# Substitutions in a nanobody directed at a sulfurtransferase from Halalkalibacter akibai

Target sulfurtransferase, possibly a single domain of the protein: MPVNGINYFDLESDQLRKEVVLVDVRDYNGATKLPVEGVIHLPFAYIKRHFREIKSKEVVLVVSDPILLNLSVRFLRRKGFHVIGCYRPDHLVIQESEVKQVKA

Starting nanobody, numbered sequentially rather than by an antibody scheme: QVQLQESGGGLVQAGGSLRLSCAVSGITISTYYLYWYRQAPGKQRELVAIITTNGLTYYADSAKGRFTISRDNTKNTVYLQMDNLKPEDTAVYYCNAEDDYDDYWGQGTQVTVSS

The two are predicted to dock like this:
Amino acid sequence: MPVNGINYFDLESDQLRKEVVLVDVRDYNGATKLPVEGVIHLPFAYIKRHFREIKSKEVVLVVSDPILLNLSVRFLRRKGFHVIGCYRPDHLVIQESEVKQVKA
Amino acid sequence: QVQLQESGGGLVQAGGSLRLSCAVSGITISTYYLYWYRQAPGKQRELVAIITTNGLTYYADSAKGRFTISRDNTKNTVYLQMDNLKPEDTAVYYCNAEDDYDDYWGQGTQVTVSS
């Protein structure tokens, strides 16, 4: 499946089935700045050695940007994972700032 | 038969620059994603930079703004330009070529940054 077909999740309002594992592939600094609860933190820099630690084949990715998303989806799909969506914590903050600025 | 051969490492003072090269034989790199990884003593091997088949780049946070990955498909070579080097950059640097079926690694080149 093409990477551009990935669903975006809002973890505050969207429910995930118990079988879905939330995998945070952001580097340490990004993950520390905007922490996400309930993740397996597996930075993309180390994913080739550690992807077997992901206990389910159904995953939602926490990512910092679309390039990281594309790379992570490509890697995990080749390893047999079903990437059903992603969550971008910093994207929501940027959108709200843009809306407030435009209305002013 | 497939060989990835890194070169350009060495000893450099902090603030200096190095350019790593990875000459590839036995395959044509144009259809491969190309990577630089590094491993410091006592640490895990970590990603430094990626360049895709279409030329898009991605950098680990530790490399952003200082390192530049590039590829030259006509010379079958991938490069890592490293500027403003820090002692923390001391490591063995590896190139890696990957497509849907293959995952090839070089043997590495040592980079040592003195303070």

All structures and binding effects described here are computed, and none has been measured.

## Step 1: I to W at position 50, Y to M at position 58, D to Y at position 100

In the binder's CDR2, I50 rests against target F44 and L71, and Y58 against I67, L68 and L71. D100, in CDR3, grazes target R74 and R78. Together the substitutions are expected to hurt, so the starting design remains the parent. The variant cannot be placed reliably on the target, and no single substitution can be blamed.

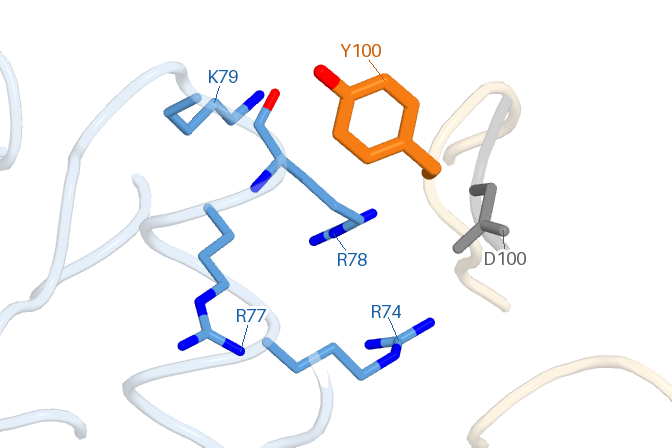
D to Y at position 100, overlaid on the parent's pose near R74, R77, R78 and K79, with the old side chain gray, the new one orange and target residues blue. In every panel, a dashed line is a polar contact in that particular model; the description keeps to bonds found in a majority of the models.

## Step 2: E to N at position 98

E98, in CDR3, forms salt bridges with target K48, R74 and R78 and also lies against R78. The substitution is expected to hurt badly and is dropped. No dependable binding geometry emerges. Asparagine is shorter as well as neutral, and may fail to reach these helical residues.

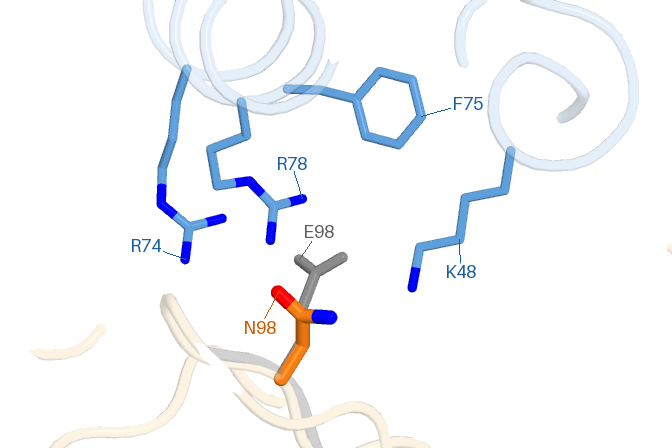
E to N at position 98, overlaid on the parent's pose near target K48, R74, F75 and R78.

## Step 3: Y to I at position 35

Y35, in CDR1, makes only glancing contact with target K48 and R74. Isoleucine is expected to help, and this variant becomes the parent.

I35 lightly touches target F44, and the surrounding contacts shift. Binder Y33 leaves R74 and hydrogen-bonds to N70, while Y37 moves from K48 to A45. Binder R45 gains a backbone hydrogen bond with Y46, and Q44 loses its bond to H50. A smaller nonpolar side chain may let this face of the nanobody settle more closely.

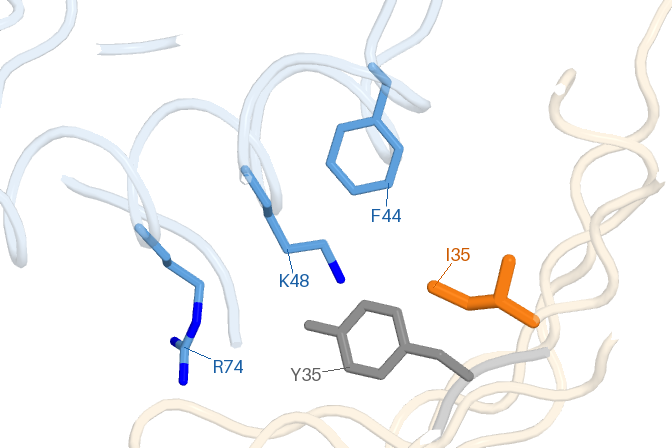
Y to I at position 35, with target F44, K48 and R74.

## Step 4: N to G at position 54

N54, in CDR2, just brushes target M1. Little change in binding is expected, and the parent is kept. Glycine makes no lasting contact, which suggests that the original one contributes little.

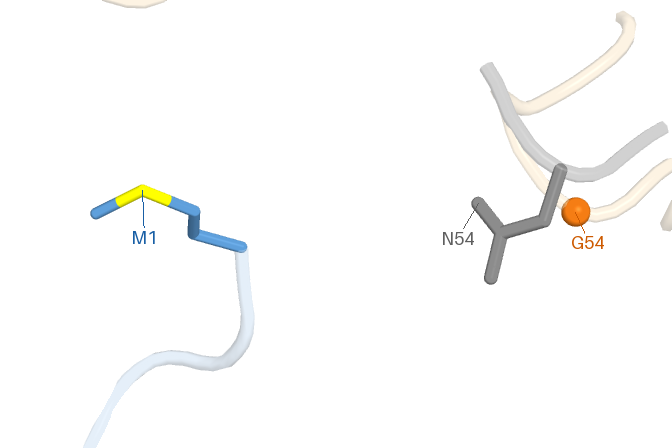
N to G at position 54, with target M1.

## Step 5: L to R at position 56

L56, in CDR2, sits at the edge of target I67. The substitution is expected neither to help nor to hurt and is not retained. Arginine lies more fully against I67, but the added contact brings no evident benefit.

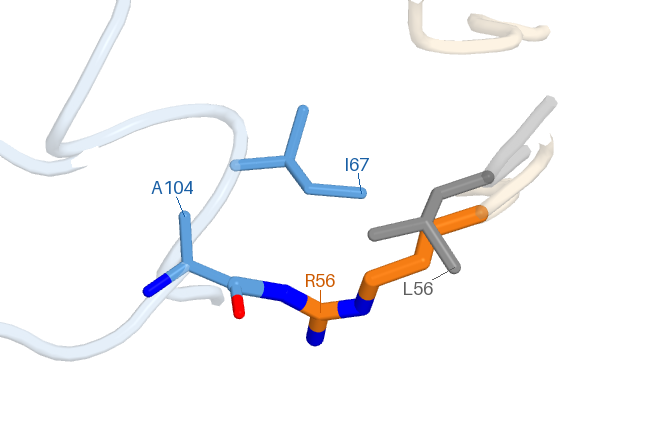
L to R at position 56, with target I67 and A104.

## Step 6: I to N at position 35

The parent's I35 is in light contact with target F44. A large loss of binding is expected from asparagine, so isoleucine stays. The variant's position on the target is uncertain. A polar amide beside the phenyl ring would probably give up water without finding hydrogen-bond partners.

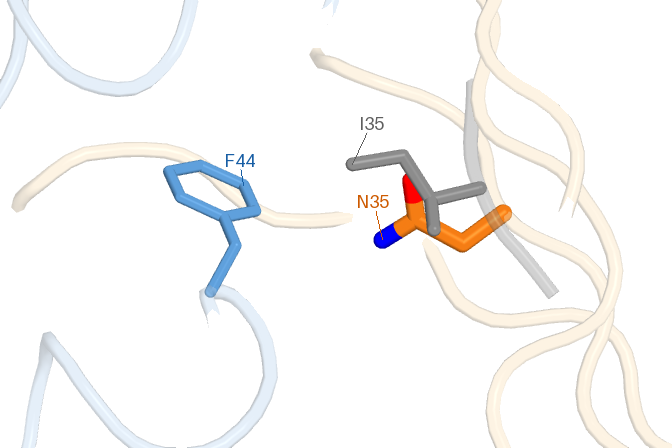
I to N at position 35, with target F44.

## Step 7: L to M at position 56

This step returns to CDR2 residue L56 and its marginal contact with target I67. Predicted binding is essentially unchanged, as is the parent. Methionine skims I67 much as leucine does, consistent with a tolerant, peripheral position.

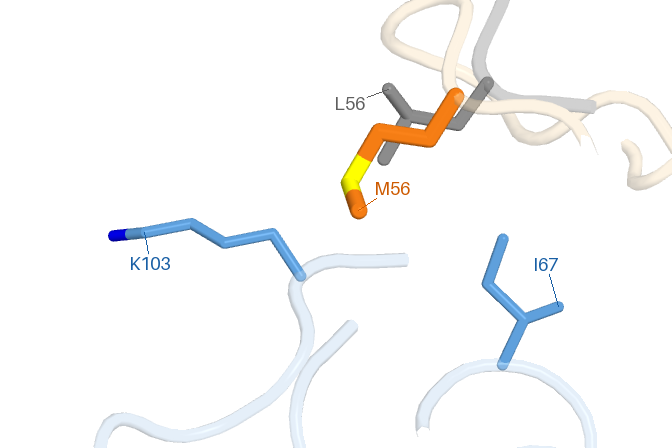
L to M at position 56, with target I67 and K103.

## Step 8: Y to V at position 33

Y33, in CDR1, lies against target M1 and L71 and hydrogen-bonds to N70. This substitution is expected to help and is carried forward.

V33 keeps the L71 contact and meets the target's terminal A104. Binder L47 now rests on F44, while E98 loses its close packing with K48. The hydrogen bond to N70 appears dispensable, and a compact hydrophobic group may fit beside L71 better than a ring does.

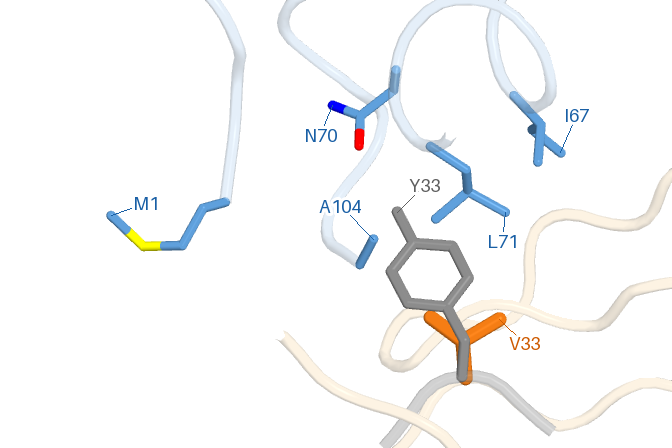
Y to V at position 33, with target M1, I67, N70, L71 and A104.

## Step 9: E to Q at position 98

In the current parent, CDR3 residue E98 forms a salt bridge with target K48. Glutamine is expected to make no real difference and is not adopted.

Q98 hydrogen-bonds to K48 instead. Binder T53 and L56 pick up target K103 and Q101, respectively, and L47 leaves F44. Charge at position 98 thus seems unnecessary here. Glutamine preserves the length that asparagine lacks in step 2, although the two parents differ.

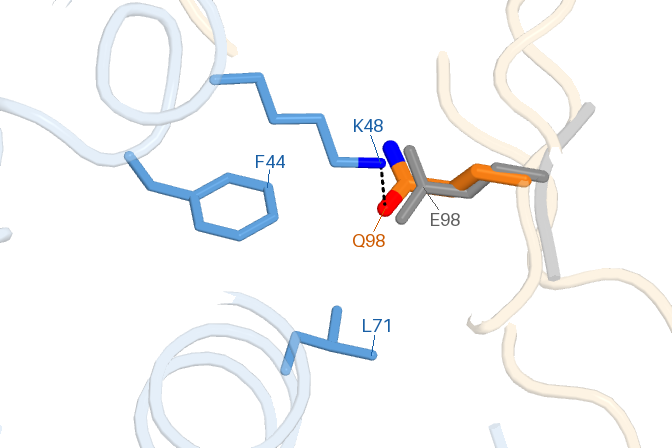
E to Q at position 98, with target F44, K48 and L71.

## Step 10: D to E at position 100

D100, in CDR3, now forms a salt bridge with target R74, and engages R78 through packing and a backbone hydrogen bond. Lengthening it is expected to hurt, and the parent stands. E100 keeps the salt bridge and hydrogen bond but loses the packing on R78. That loss may matter, though the contacts are otherwise too similar to explain the result.

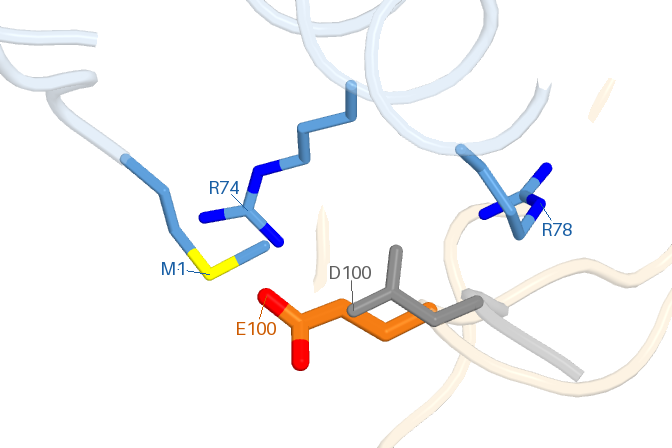
D to E at position 100, with target M1, R74 and R78.

## Step 11: E to W at position 98, D to E at position 100, Y to D at position 101

All three positions are in CDR3. E98 pairs with target K48, D100 engages R74 and R78, and Y101 has no persistent partner. The combination is expected to help and becomes the new parent.

W98 lies against target F44, K48 and L71. E100 packs along R74 and R78 while keeping the R74 salt bridge, and D101 pairs with R78. Binder D99 and D102 gain backbone hydrogen bonds with K48, and D61 a salt bridge with K33. The binder's L47 loses F44, and D103 loses its K48 salt bridge.

The loop plausibly benefits from covering hydrophobic surface while still offering acids to the arginines. Credit cannot be divided, but glutamate at position 100 is unfavorable alone in step 10, so any value it has probably depends on its neighbors.

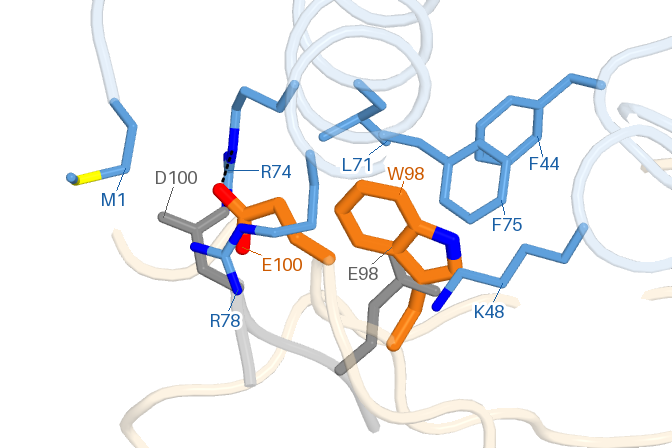
E to W at position 98 and D to E at position 100, with target M1, F44, K48, L71, R74, F75 and R78.

## Step 12: T to S at position 57, E to D at position 100, D to S at position 102

T57, in CDR2, grazes target I67. In CDR3, E100 lies along R74 and R78 with a salt bridge to R74, and D102 has a backbone hydrogen bond with K48. This set is expected to hurt severely and is discarded.

S57 behaves like threonine. D100 retains the salt bridge and R78 contact but no longer packs against R74, and S102 only brushes K48. A looser hold by CDR3 is a possible cause, though no substitution is isolated.

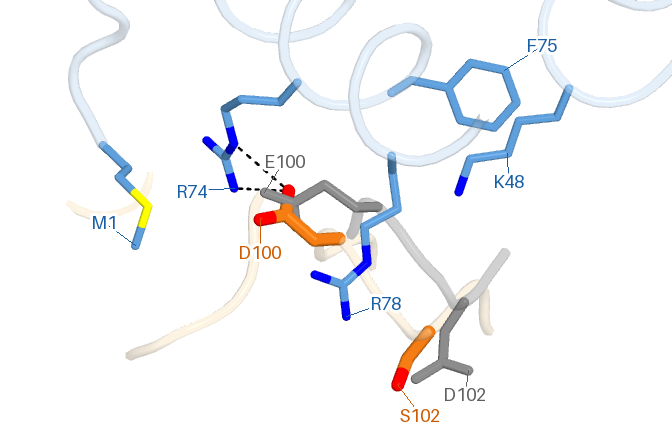
E to D at position 100 and D to S at position 102, with target M1, K48, R74, F75 and R78.

## Step 13: Y to N at position 58, D to S at position 99, D to S at position 101

Y58, in CDR2, covers target D65, I67 and L68. In CDR3, D99 makes a backbone hydrogen bond with K48, and D101 a salt bridge with R78. The changes are expected to hurt, leaving the parent in place.

N58 reaches only D65, S99 keeps the backbone bond, and S101 merely skims K48 and R78. The framework shifts: binder E46 gains N29 and L47 gains D27 and L68, while Q44 loses Y28 and Y46. Binder I35 also leaves F44. Reduced hydrophobic coverage and the lost salt bridge may both contribute.

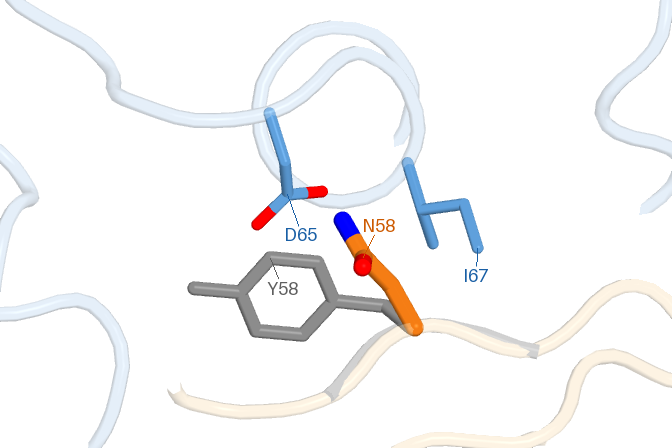
Y to N at position 58, with the parent overlaid on the variant's pose near target D65 and I67.

## Step 14: W to D at position 98, E to D at position 100, D to Y at position 102

Within CDR3, W98 contacts target F44, K48 and L71, E100 engages R74 and R78, and D102 has its backbone bond with K48. These substitutions are expected to hurt greatly, and none is kept.

D98 and binder D103 form salt bridges with K48, D100 preserves the arginine contacts, and Y102 finds no stable partner. The added ion pairs apparently cannot offset the losses, which include the tryptophan's coverage of F44 and L71.

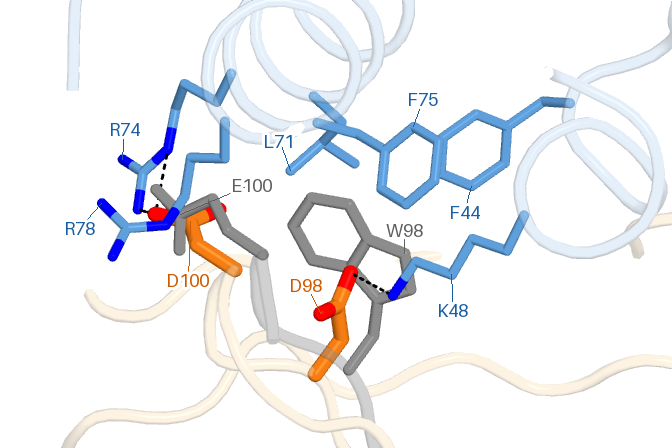
W to D at position 98 and E to D at position 100, with target F44, K48, L71, R74, F75 and R78.

## Step 15: Y to S at position 58, W to D at position 98, E to D at position 100

Y58, in CDR2, rests on target D65, I67 and L68. In CDR3, W98 rests on F44, K48 and L71, and E100 on R74 and R78. Binding is again expected to suffer heavily, and the parent is retained.

S58 only hydrogen-bonds to D65. D98 pairs with K48 and touches F44 but not L71, while D100 keeps the arginine contacts. Binder E46 and L47 gain hydrogen bonds with N29 and D27, respectively. Binder R45 moves away from the like-charged R49, and D61 loses K33. Removing both aromatic side chains probably uncovers too much nonpolar surface, although the shorter acid at position 100 may contribute.

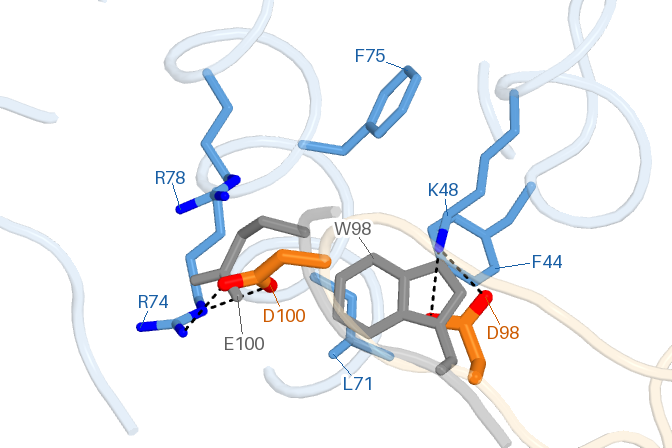
W to D at position 98 and E to D at position 100, with target F44, K48, L71, R74, F75 and R78.

## Step 16: N to G at position 54

In this parent, CDR2 residue N54 has no regular contact with the target. As in step 4, the expected effect is negligible and asparagine stays. Glycine also makes no contact. The salt bridge between binder D61 and target K33 disappears, suggesting that it is not essential.

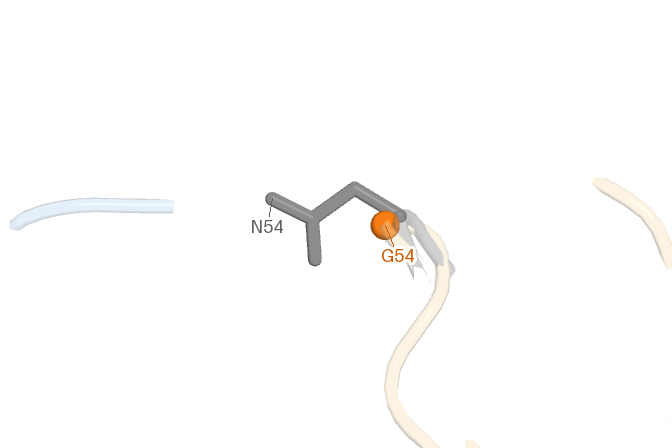
N to G at position 54, with no target residue near enough to be drawn.

## Step 17: I to F at position 35

I35, in CDR1, now sits firmly against target F44. Phenylalanine is expected to hurt and is not taken forward.

F35 reaches both F44 and L71, but binder W98 loses F44 and picks up F75. Binder D99 and D102 lose their backbone bonds with K48, which instead engages N96 and D103. The ring seems to crowd the tryptophan and disturb CDR3.

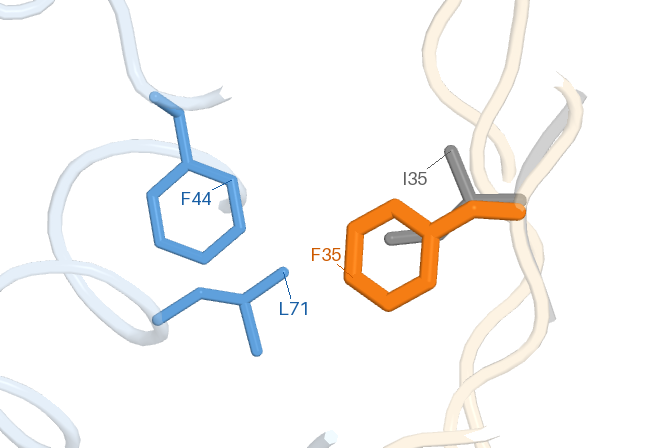
I to F at position 35, with target F44 and L71.

## The final design

The best design overall is the one from step 11: QVQLQESGGGLVQAGGSLRLSCAVSGITISTYVLIWYRQAPGKQRELVAIITTNGLTYYADSAKGRFTISRDNTKNTVYLQMDNLKPEDTAVYYCNAWDEDDDYWGQGTQVTVSS

It carries Y to V at position 33, Y to I at position 35, E to W at position 98, D to E at position 100 and Y to D at position 101. It is expected to bind far better than the starting nanobody, and its interface is modelled with confidence.

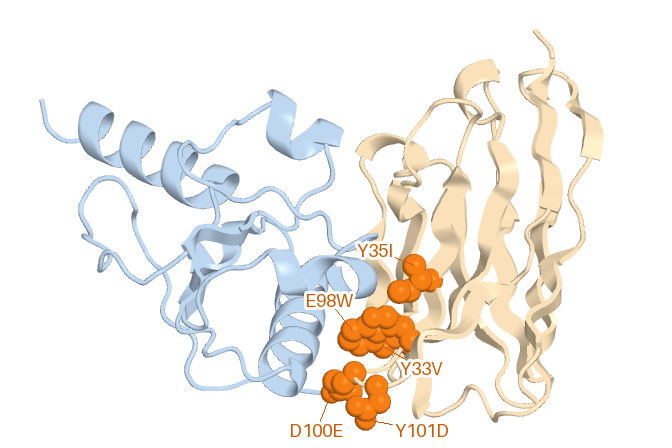
The final complex, with the target pale blue, the binder pale orange and side chains that differ from the start as orange spheres.

## What the target favors

The predictions favor hydrophobic coverage of target F44, I67, L68 and L71. Compact aliphatic residues suit binder positions 33 and 35, beside L71 and F44. Binder I50 and T52 add contact with I67, and aromatic residues at positions 58 and 98 extend the coverage. The evidence for those two rings comes from combined substitutions.

On the target's basic patch, the modelled preference is for acids at binder positions 100 and 101, facing R74 and R78, with K48 held by the CDR3 backbone. Glutamate at position 100 is favored only alongside W98 and D101. Framework residues Y37, Q44 and R45 support the interface around target Y28, A45 and Y46, while binder positions 54 and 56 tolerate the changes tried.

The predictions argue against a polar or aromatic side chain at position 35, a tyrosine at position 33, and short polar residues at positions 58 and 98. In particular, they disfavor giving up coverage of F44 and L71 for extra salt bridges to K48.